Mutating a helical minibinder against a Pasteurellaceae adhesin

The target was an adhesin from Pasteurellaceae, possibly a single domain of it. Its site was a largely hydrophobic face of β-strands, bordered by polar loops.

Target sequence: MNNGPSITKSGGINANNTTIKNVAPGVKSTDAVNVSQLRQVQGNINRADKHLRAGIAGANAAAGLPQAYLPGKSMVAVSAGTYRGEGAVALGMSRISDNGKVVVKITGNSDTRGNLGASLGAGYQW

Starting binder, 94 residues: GPELIFAALLFMYRNVKPENKPKFLSIFKSMYSGAMAMKRADGDDDDDDDDEEDEREFERLYQRAIELVEEDDDDDEEEMEELLRRMFDLLIRA

A model of the two together, with the target as the first chain:
């Protein structure tokens, strides 16, 4: 068969569009990798993608929290958020100073993956 | 009303990964402490004895909640729910 794989000193290895079978998983930086190693990387990417989507759902939930809007009052609030198939719930506490100029807010959120996020904010208005 | 917000608090606590439960409680404590600190900064400084008593009670409840998380045993769920409710009630009064 003239169109099979070849190995030459000057041309290296030509698989000639055939598969290379029985490749052990690569270890050193110059080793070849096999398909099982690539599939593992793909799985890692898919898991990271879902984890990041859940985090964004948490940020959406936090962004949806109402806050206190009357001088000298406190507010405890809850919200929900979603992003690309993931969800989260957030809880917030906020207060406006008696003179109405300073607002503070502390929030926490939990996503569908069980992760926790938090935020702290303060504002000055005039 | 307030019962919906407590239900959300309880749901969040139950869904947070076990290793993150102390952080959840710490965030909740920060909400209370921040509210009380701002109340004092605005302060009409009459009658602060009730506020100090509330702060001591919240700290006691918080420490007990942390103990339950660190014991990591069984079904502390009913006691934890009661601790969270009592801390929530104090937060609403702040």
């Amino acid at each position: 068969m003239n169109n099979g794989p070849s190995i030459t000193k000057s041309g290296g290895i030509n698989a000639n569009n055939t598969t290379i079978k029985n490749v052990a998983p690569g270890v050193k930086s110059t080793d070849a990798v096999n398909v099982s190693q690539l599939r593992q990387v793909q799985g890692n990417i898919n898991r990271a993608d879902k984890h990041l989507r859940a985090g964004i759902a948490g940020a959406n939930a936090a962004a949806g929290l109402p806050q206190a809007y009357l001088p000298g009052k406190s507010m405890v609030a809850v919200s929900a958020g979603t992003y690309r198939g993931e969800g989260a719930v957030a809880l917030g506490m906020s207060r406006i100073s008696d003179n109405g100029k300073v607002v503070v807010k502390i929030t926490g959120n939990s996503d569908t993956r069980g992760n926790l996020g938090a935020s702290l904010g303060a504002g000055y208005q005039w | 009303g307030p019962e919906l917000i407590f239900a959300a608090l309880l749901f969040m606590y139950r869904n947070v990964k076990p290793e993150n439960k102390p952080k959840f409680l710490s965030i909740f404590k920060s909400m209370y402490s921040g509210a009380m600190a701002m109340k004092r900064a605005d302060g009409d400084d009459d009658d602060d004895d009730d506020d100090e008593e509330d702060e001591r009670e919240f700290e006691r409840l918080y420490q007990r909640a942390i103990e339950l998380v660190e014991e990591d045993d069984d079904d502390d769920e009913e006691e934890m729910e009661e601790l969270l409710r009592r801390m929530f009630d104090l937060l609403i009064r702040a």

Every structure and binding effect described here was predicted by computer, and none was measured in a lab.

Initially, binder helix 1 lay across target Val76, Val78, Val89 and Leu91, helix 2 stretched from target Leu116 to Asp98, and helix 4 met target Val76 and Met93. Each trial mutated the best binder so far, called the parent.

Trial 1. Ala8→Leu with Phe88→Val ranked far lower than the parent. Binder Ala8 had sat against target Val78, while Phe88 only grazed target Val76. The variant could not be placed reliably. Leucine may have been too bulky for alanine's spot, but neither mutation was tested alone.

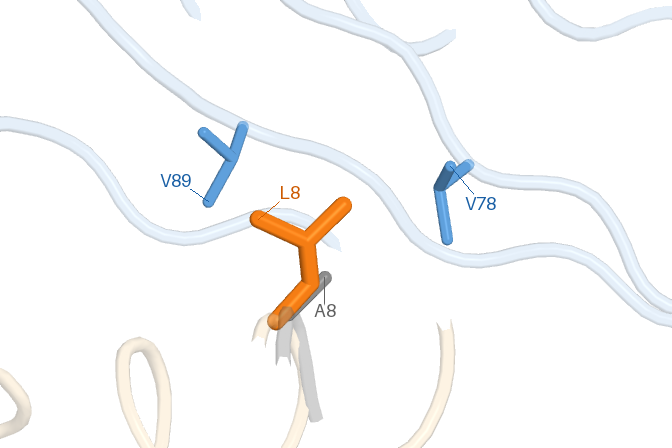
Ala8→Leu beside target Val78 and Val89, with the old side chain gray, the new one orange and target residues blue. Throughout, dashed lines are the polar contacts of just the one model drawn; the text follows the consensus of the predictions, so the two can differ.

Trial 2. Met12→Gln, Ala35→Pro, Glu53→Asp and Asp89→Glu gave a predicted loss. Binder Met12 had spanned target Val89, Ala90, Leu91, Asn109 and Ser110. Glutamine hydrogen-bonded to the Val89 backbone but covered only Val89 and Leu91, probably a poor trade on a greasy surface. Binder Pro35 leaned on target Met93 and Arg95, while positions 53 and 89 stayed off the interface.

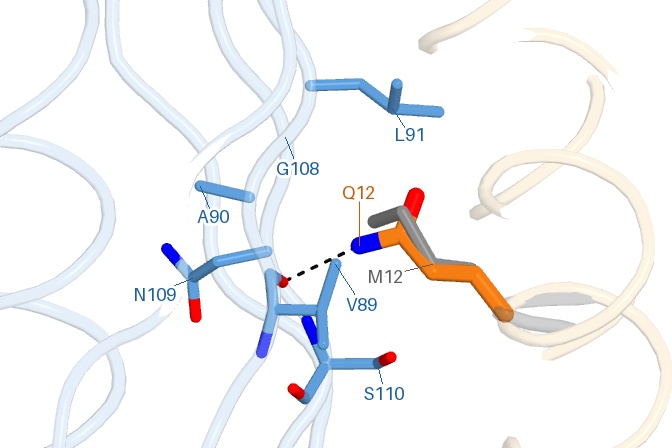
Met12→Gln with target Val89, Leu91, Asn109 and Ser110.

Trial 3. Asp42→Ser ranked lower. In helix 2, the aspartate had rested against target Ser97 and Asp98 and hydrogen-bonded to the Asp98 backbone. Serine hardly reached Asp98, and binder Met38 lost target Val102. Those contacts apparently outweighed any repulsion between the two aspartates.

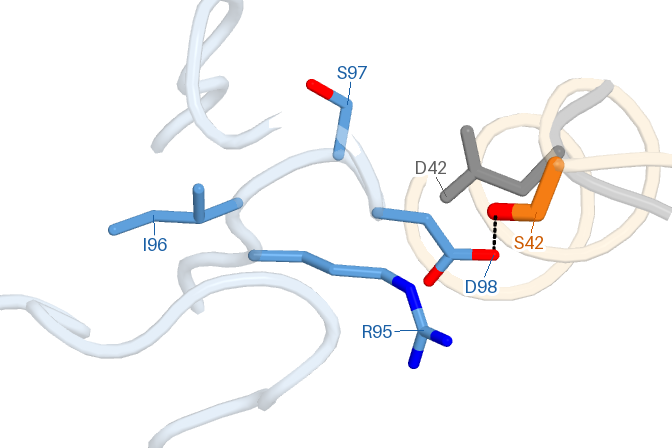
Asp42→Ser near target Ser97 and Asp98.

Trial 4. Met12→His, Phe24→Tyr, Met31→Ile and Leu91→Arg brought a large predicted loss. No dependable pose emerged. Besides the Met12 patch, these mutations affected binder Phe24 on target Leu116, binder Met31 on target Leu91, Met93, Ile106 and Thr107, and binder Leu91 on target Val76 and Met93. Adding polarity and charge to hydrophobic contacts plausibly hurt.

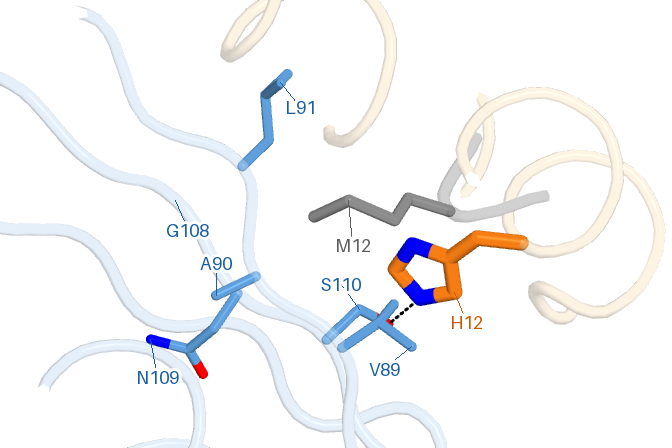
Met12→His against target Val89, Leu91 and Asn109.

Trial 5. With Met12→Pro, Met38→Ala, Lys39→Arg and Ala94→Tyr, the design ranked far lower. Its placement was uncertain. Proline may have disrupted helix 1, and alanine removed most of a side chain that had reached target Arg95, Ile96, Ser97, Val102 and Val104. Binder Lys39 and Ala94 had been marginal contacts near target Arg95.

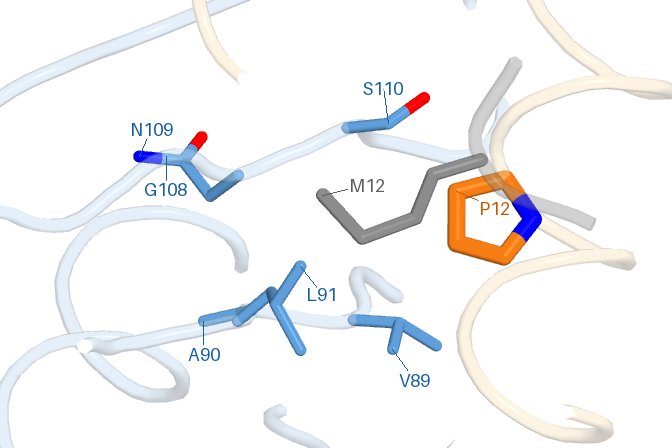
Met12→Pro beside target Val89, Leu91 and Ser110.

Trial 6. Ile5→His plus Asp42→His also ranked far lower. The pair replaced a hydrophobic contact with target Val76 and Val78 and the residue bonded to the target Asp98 backbone. Without a trustworthy model of the complex, the histidines' behavior remained unknown.

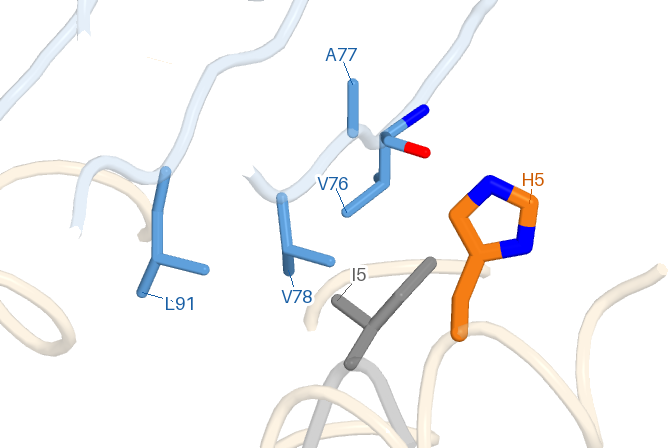
Ile5→His near target Val76 and Val78.

Trial 7. Lys17→His and Asp42→Leu produced a predicted loss. Binder residue 17 exchanged a backbone hydrogen bond with target Gly114 for a bond to the target Arg113 backbone. Leucine lay against target Arg95 and Ser97 without the bond to Asp98, a possible cost. Binder Ile27 also lost target Ala118, and binder Met31 traded target Met93 and Thr107 for Gly92.

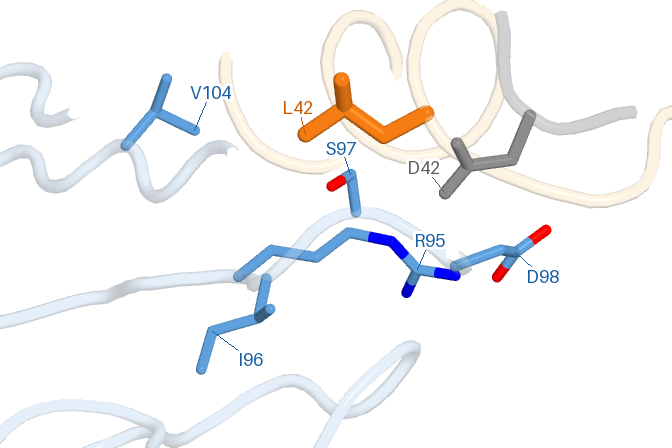
Asp42→Leu with target Arg95, Ser97 and Asp98.

Trial 8. Leu9→Phe with Met31→Leu led to a large predicted loss. Both original side chains had touched target Leu91, and the variant had no well-defined position. Both replacements were hydrophobic, suggesting that shape mattered here as well as greasiness.

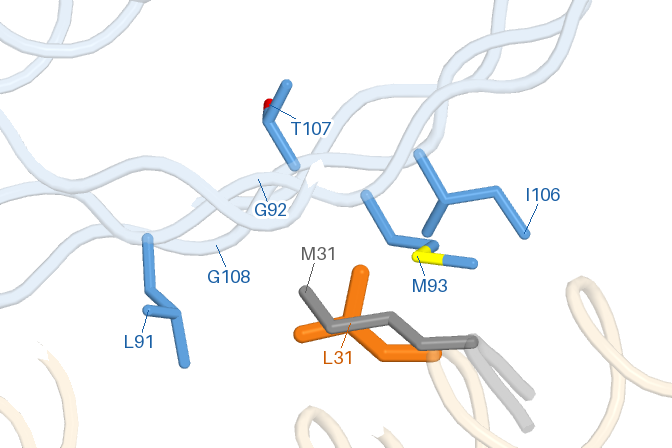
Met31→Leu among target Leu91, Met93 and Ile106.

Trial 9. Ile5→Thr and Glu53→Arg ranked lower. The smaller, more polar threonine kept target Val78 but lost Val76, a likelier cause than binder position 53, which made no lasting contact. Binder Asp42 gained a salt bridge to target Arg95, while binder Met38 lost target Val102.

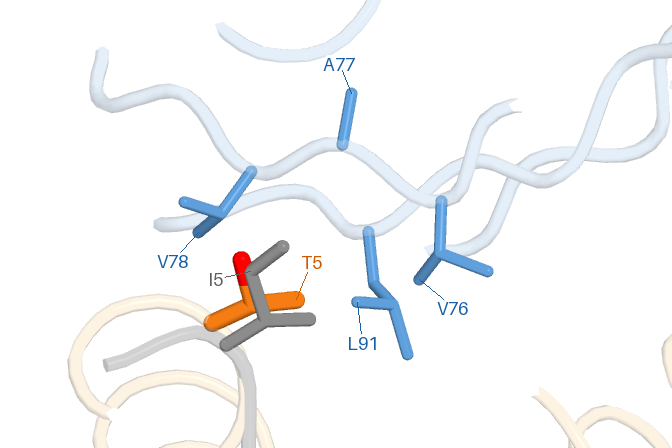
Ile5→Thr beside target Val76 and Val78.

Trial 10. Ile5→Ala together with Leu91→Val was a predicted loss. Alanine only brushed the target, and valine kept target Met93 but not Val76. Binder Leu4 picked up target Val78, while binder Met31 lost target Leu91. Shortening both side chains probably left the sheet less well covered.

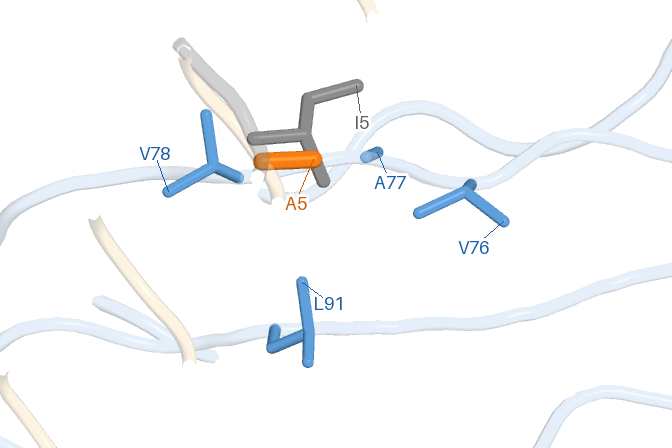
Ile5→Ala with target Val76, Val78 and Leu91.

Trial 11. Met12→Ala alone ranked lower. Methionine's broad contact across two target strands shrank to a faint touch on Ser110. This isolated position 12 and suggested that its long, flexible side chain filled space that a methyl group could not.

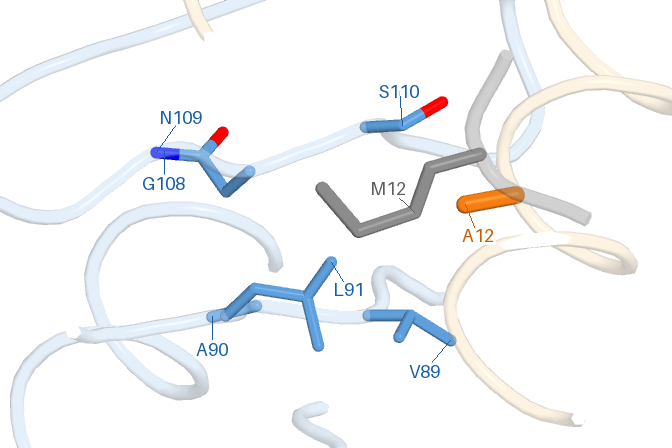
Met12→Ala facing target Val89, Leu91 and Ser110.

Trial 12. Leu91→Met ranked higher and became the parent. Methionine met the same target residues, Val76 and Met93. Elsewhere, binder Asn15 gained a hydrogen bond to the target Asp111 backbone, and binder Lys39 settled against target Arg95. The unbranched side chain may have let the binder seat differently, though its own contacts did not explain the predicted gain.

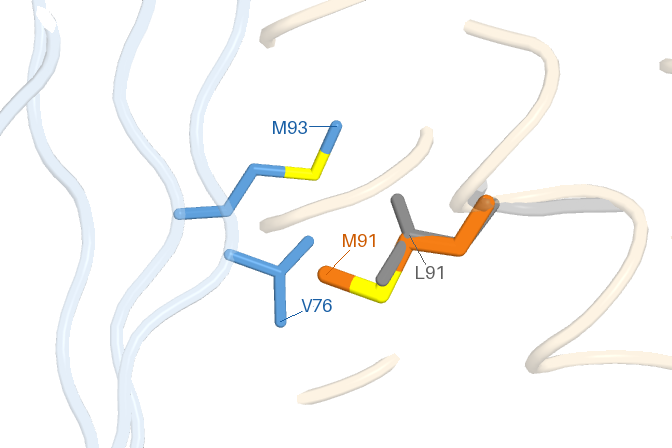
Leu91→Met next to target Val76 and Met93.

Trial 13. Ile5→Pro, Ala35→Pro, Glu78→Gly and Ala94→Ile gave a predicted gain, and all were carried forward. Binder Pro35 extended alanine's contact with target Met93 to Arg95 and Ile106. Binder Ile94 kept a backbone hydrogen bond to target Arg95 and added packing against it and Met93. Binder Pro5 retained target Val76, and position 78 stayed clear. Fuller coverage around target Met93 plausibly helped, but no mutation was isolated, and Ala35→Pro had also been part of the loss in trial 2.

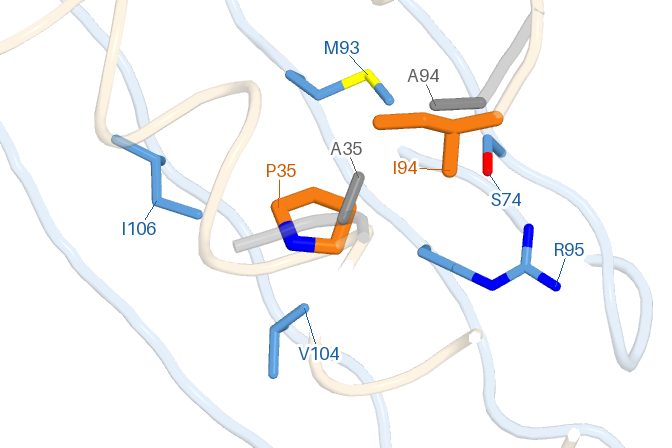
Ala35→Pro and Ala94→Ile around target Met93, Arg95 and Ile106.

Trial 14. Glu81→Lys ranked far lower. This helix 4 glutamate had no persistent target contact, and the variant could not be positioned with confidence, so contacts offered no explanation. The charge reversal might have affected the binder's own fold.

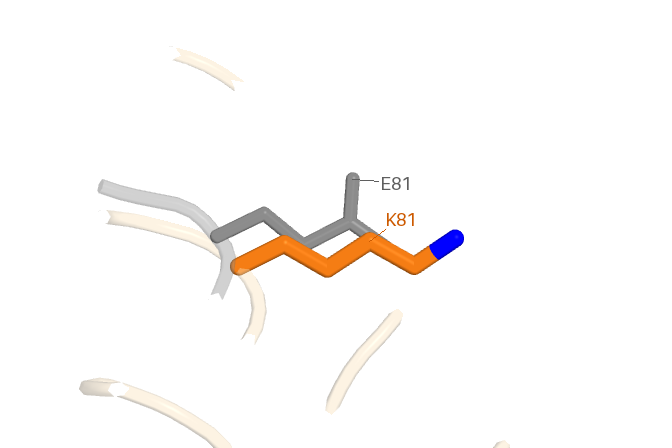
Glu81→Lys laid onto the parent's pose, with no target residue close enough to draw.

Trial 15. Asn15→Gln, Ile27→Tyr, Lys39→Pro and Asp42→Glu resulted in a large predicted loss. Binder Asn15 had hydrogen-bonded to target Ser110 and Asp111, and binder Asp42 to target Asp98. Binder Ile27 had covered target Leu116 and Ala118, and binder Lys39 target Arg95. With no reliable pose, lengthened polar side chains, a bulky ring and another proline in helix 2 all remained suspects.

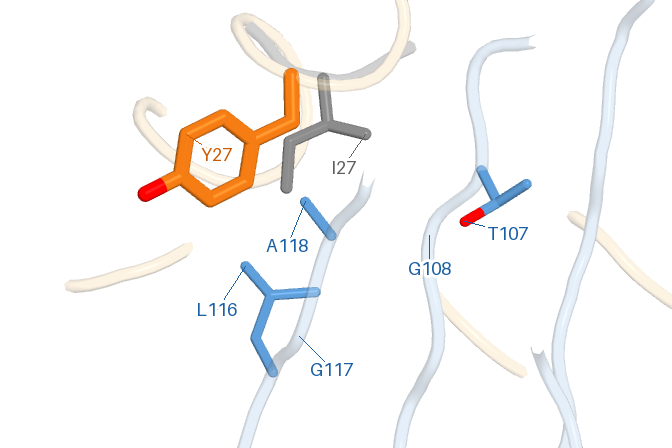
Ile27→Tyr laid onto the parent's pose, near target Leu116 and Ala118.

Trial 16. Phe28→Leu and Gly34→Leu ranked higher, and both were kept. Neither position had consistently touched the target. Binder Leu34 now reached target Ile106 and Leu120, while binder Leu28 skimmed target Leu91. The new hydrophobic contact at position 34 seemed the likelier contributor, though it was not tested alone. The predicted gain came despite binder Met91 losing target Val76 and Met93.

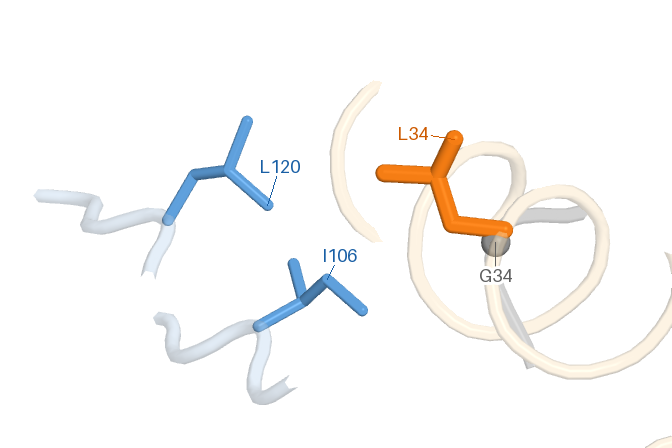
Gly34→Leu with target Ile106 and Leu120.

Trial 17. Leu4→Phe, Lys23→Arg, Met31→Phe and Phe88→Asn amounted to a predicted loss. Binder Phe4 kept target Val78, Arg23 hydrogen-bonded to the target Leu116 backbone, and Phe31 added target Gly92 to methionine's contacts. Binder position 88 lost its light touch on target Val76, which binder Ile92 picked up. These contacts did not explain the result, although the polar asparagine may have weakened the helical bundle.

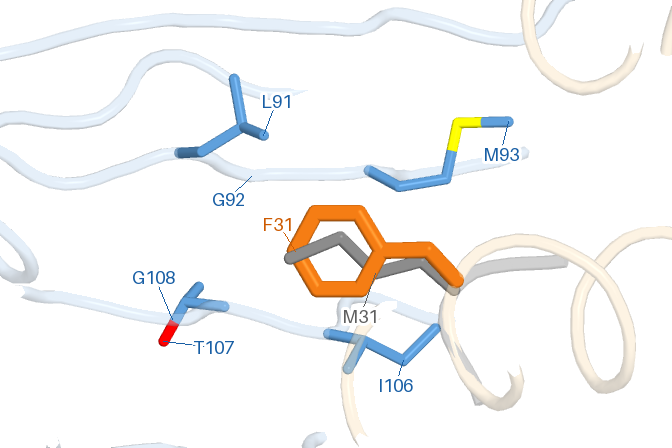
Met31→Phe among target Leu91, Gly92, Met93 and Ile106.

Trial 18. Lys23→Ser ranked about level with the parent and was not kept. Both side chains merely grazed target Leu116, consistent with a peripheral position.

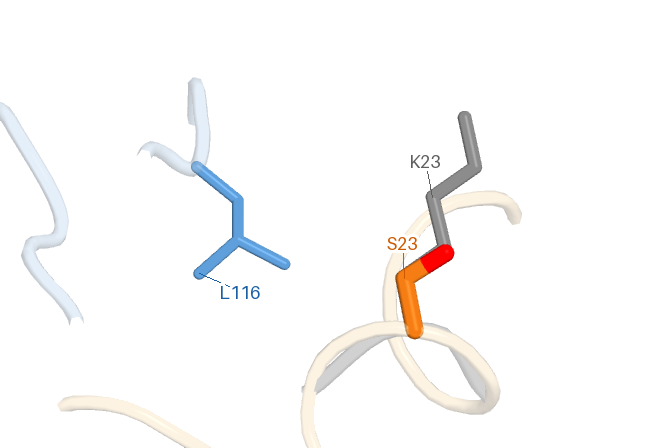
Lys23→Ser beside target Leu116.

The best design came from trial 16 and ranked far higher than the start, with a confidently predicted interface. It carried Ile5→Pro, Phe28→Leu, Gly34→Leu, Ala35→Pro, Glu78→Gly, Leu91→Met and Ala94→Ile.

Final sequence: GPELPFAALLFMYRNVKPENKPKFLSILKSMYSLPMAMKRADGDDDDDDDDEEDEREFERLYQRAIELVEEDDDDDEGEMEELLRRMFDLMIRI

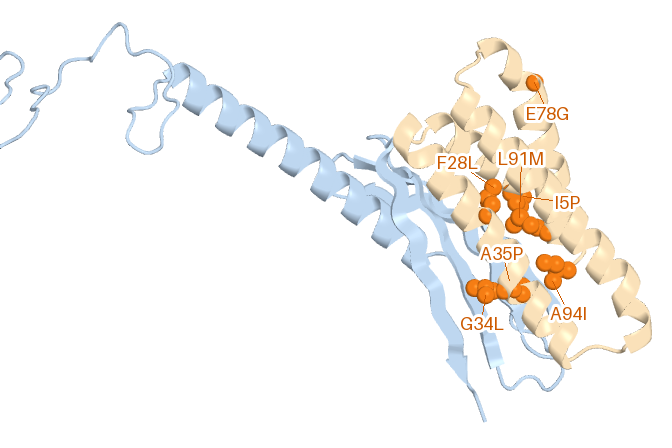
The final complex, with the target pale blue, the binder pale orange and side chains that differ from the start as orange spheres.

Overall, the predictions favored broad hydrophobic coverage of the target's strands. Binder Met12, Met31 and Met38 carried the widest contacts, and the case for a long, flexible side chain was clearest at position 12. Nonpolar binder residues at 4, 5, 8, 9 and 11 covered target Val76, Val78, Val89 and Leu91, while binder Phe24 and Ile27 covered target Leu116. Predicted gains accompanied methionine at binder position 91 and, within combined mutations, added nonpolar bulk at 34, 35 and 94, around target Met93, Arg95, Ile106 and Leu120.

At the edges, the favored design made hydrogen bonds from binder Asn15, Lys17 and Asp42, and aspartate outranked serine at 42 despite the nearby negative charge. The predictions disfavored shortening binder Met12 or Asp42 and reversing the charge of binder Glu81. Less certainly, since the mutations came in groups, they argued against polar residues at binder positions 5, 12 and 91, extra bulk at 8, 9 and 27, and replacing Met31.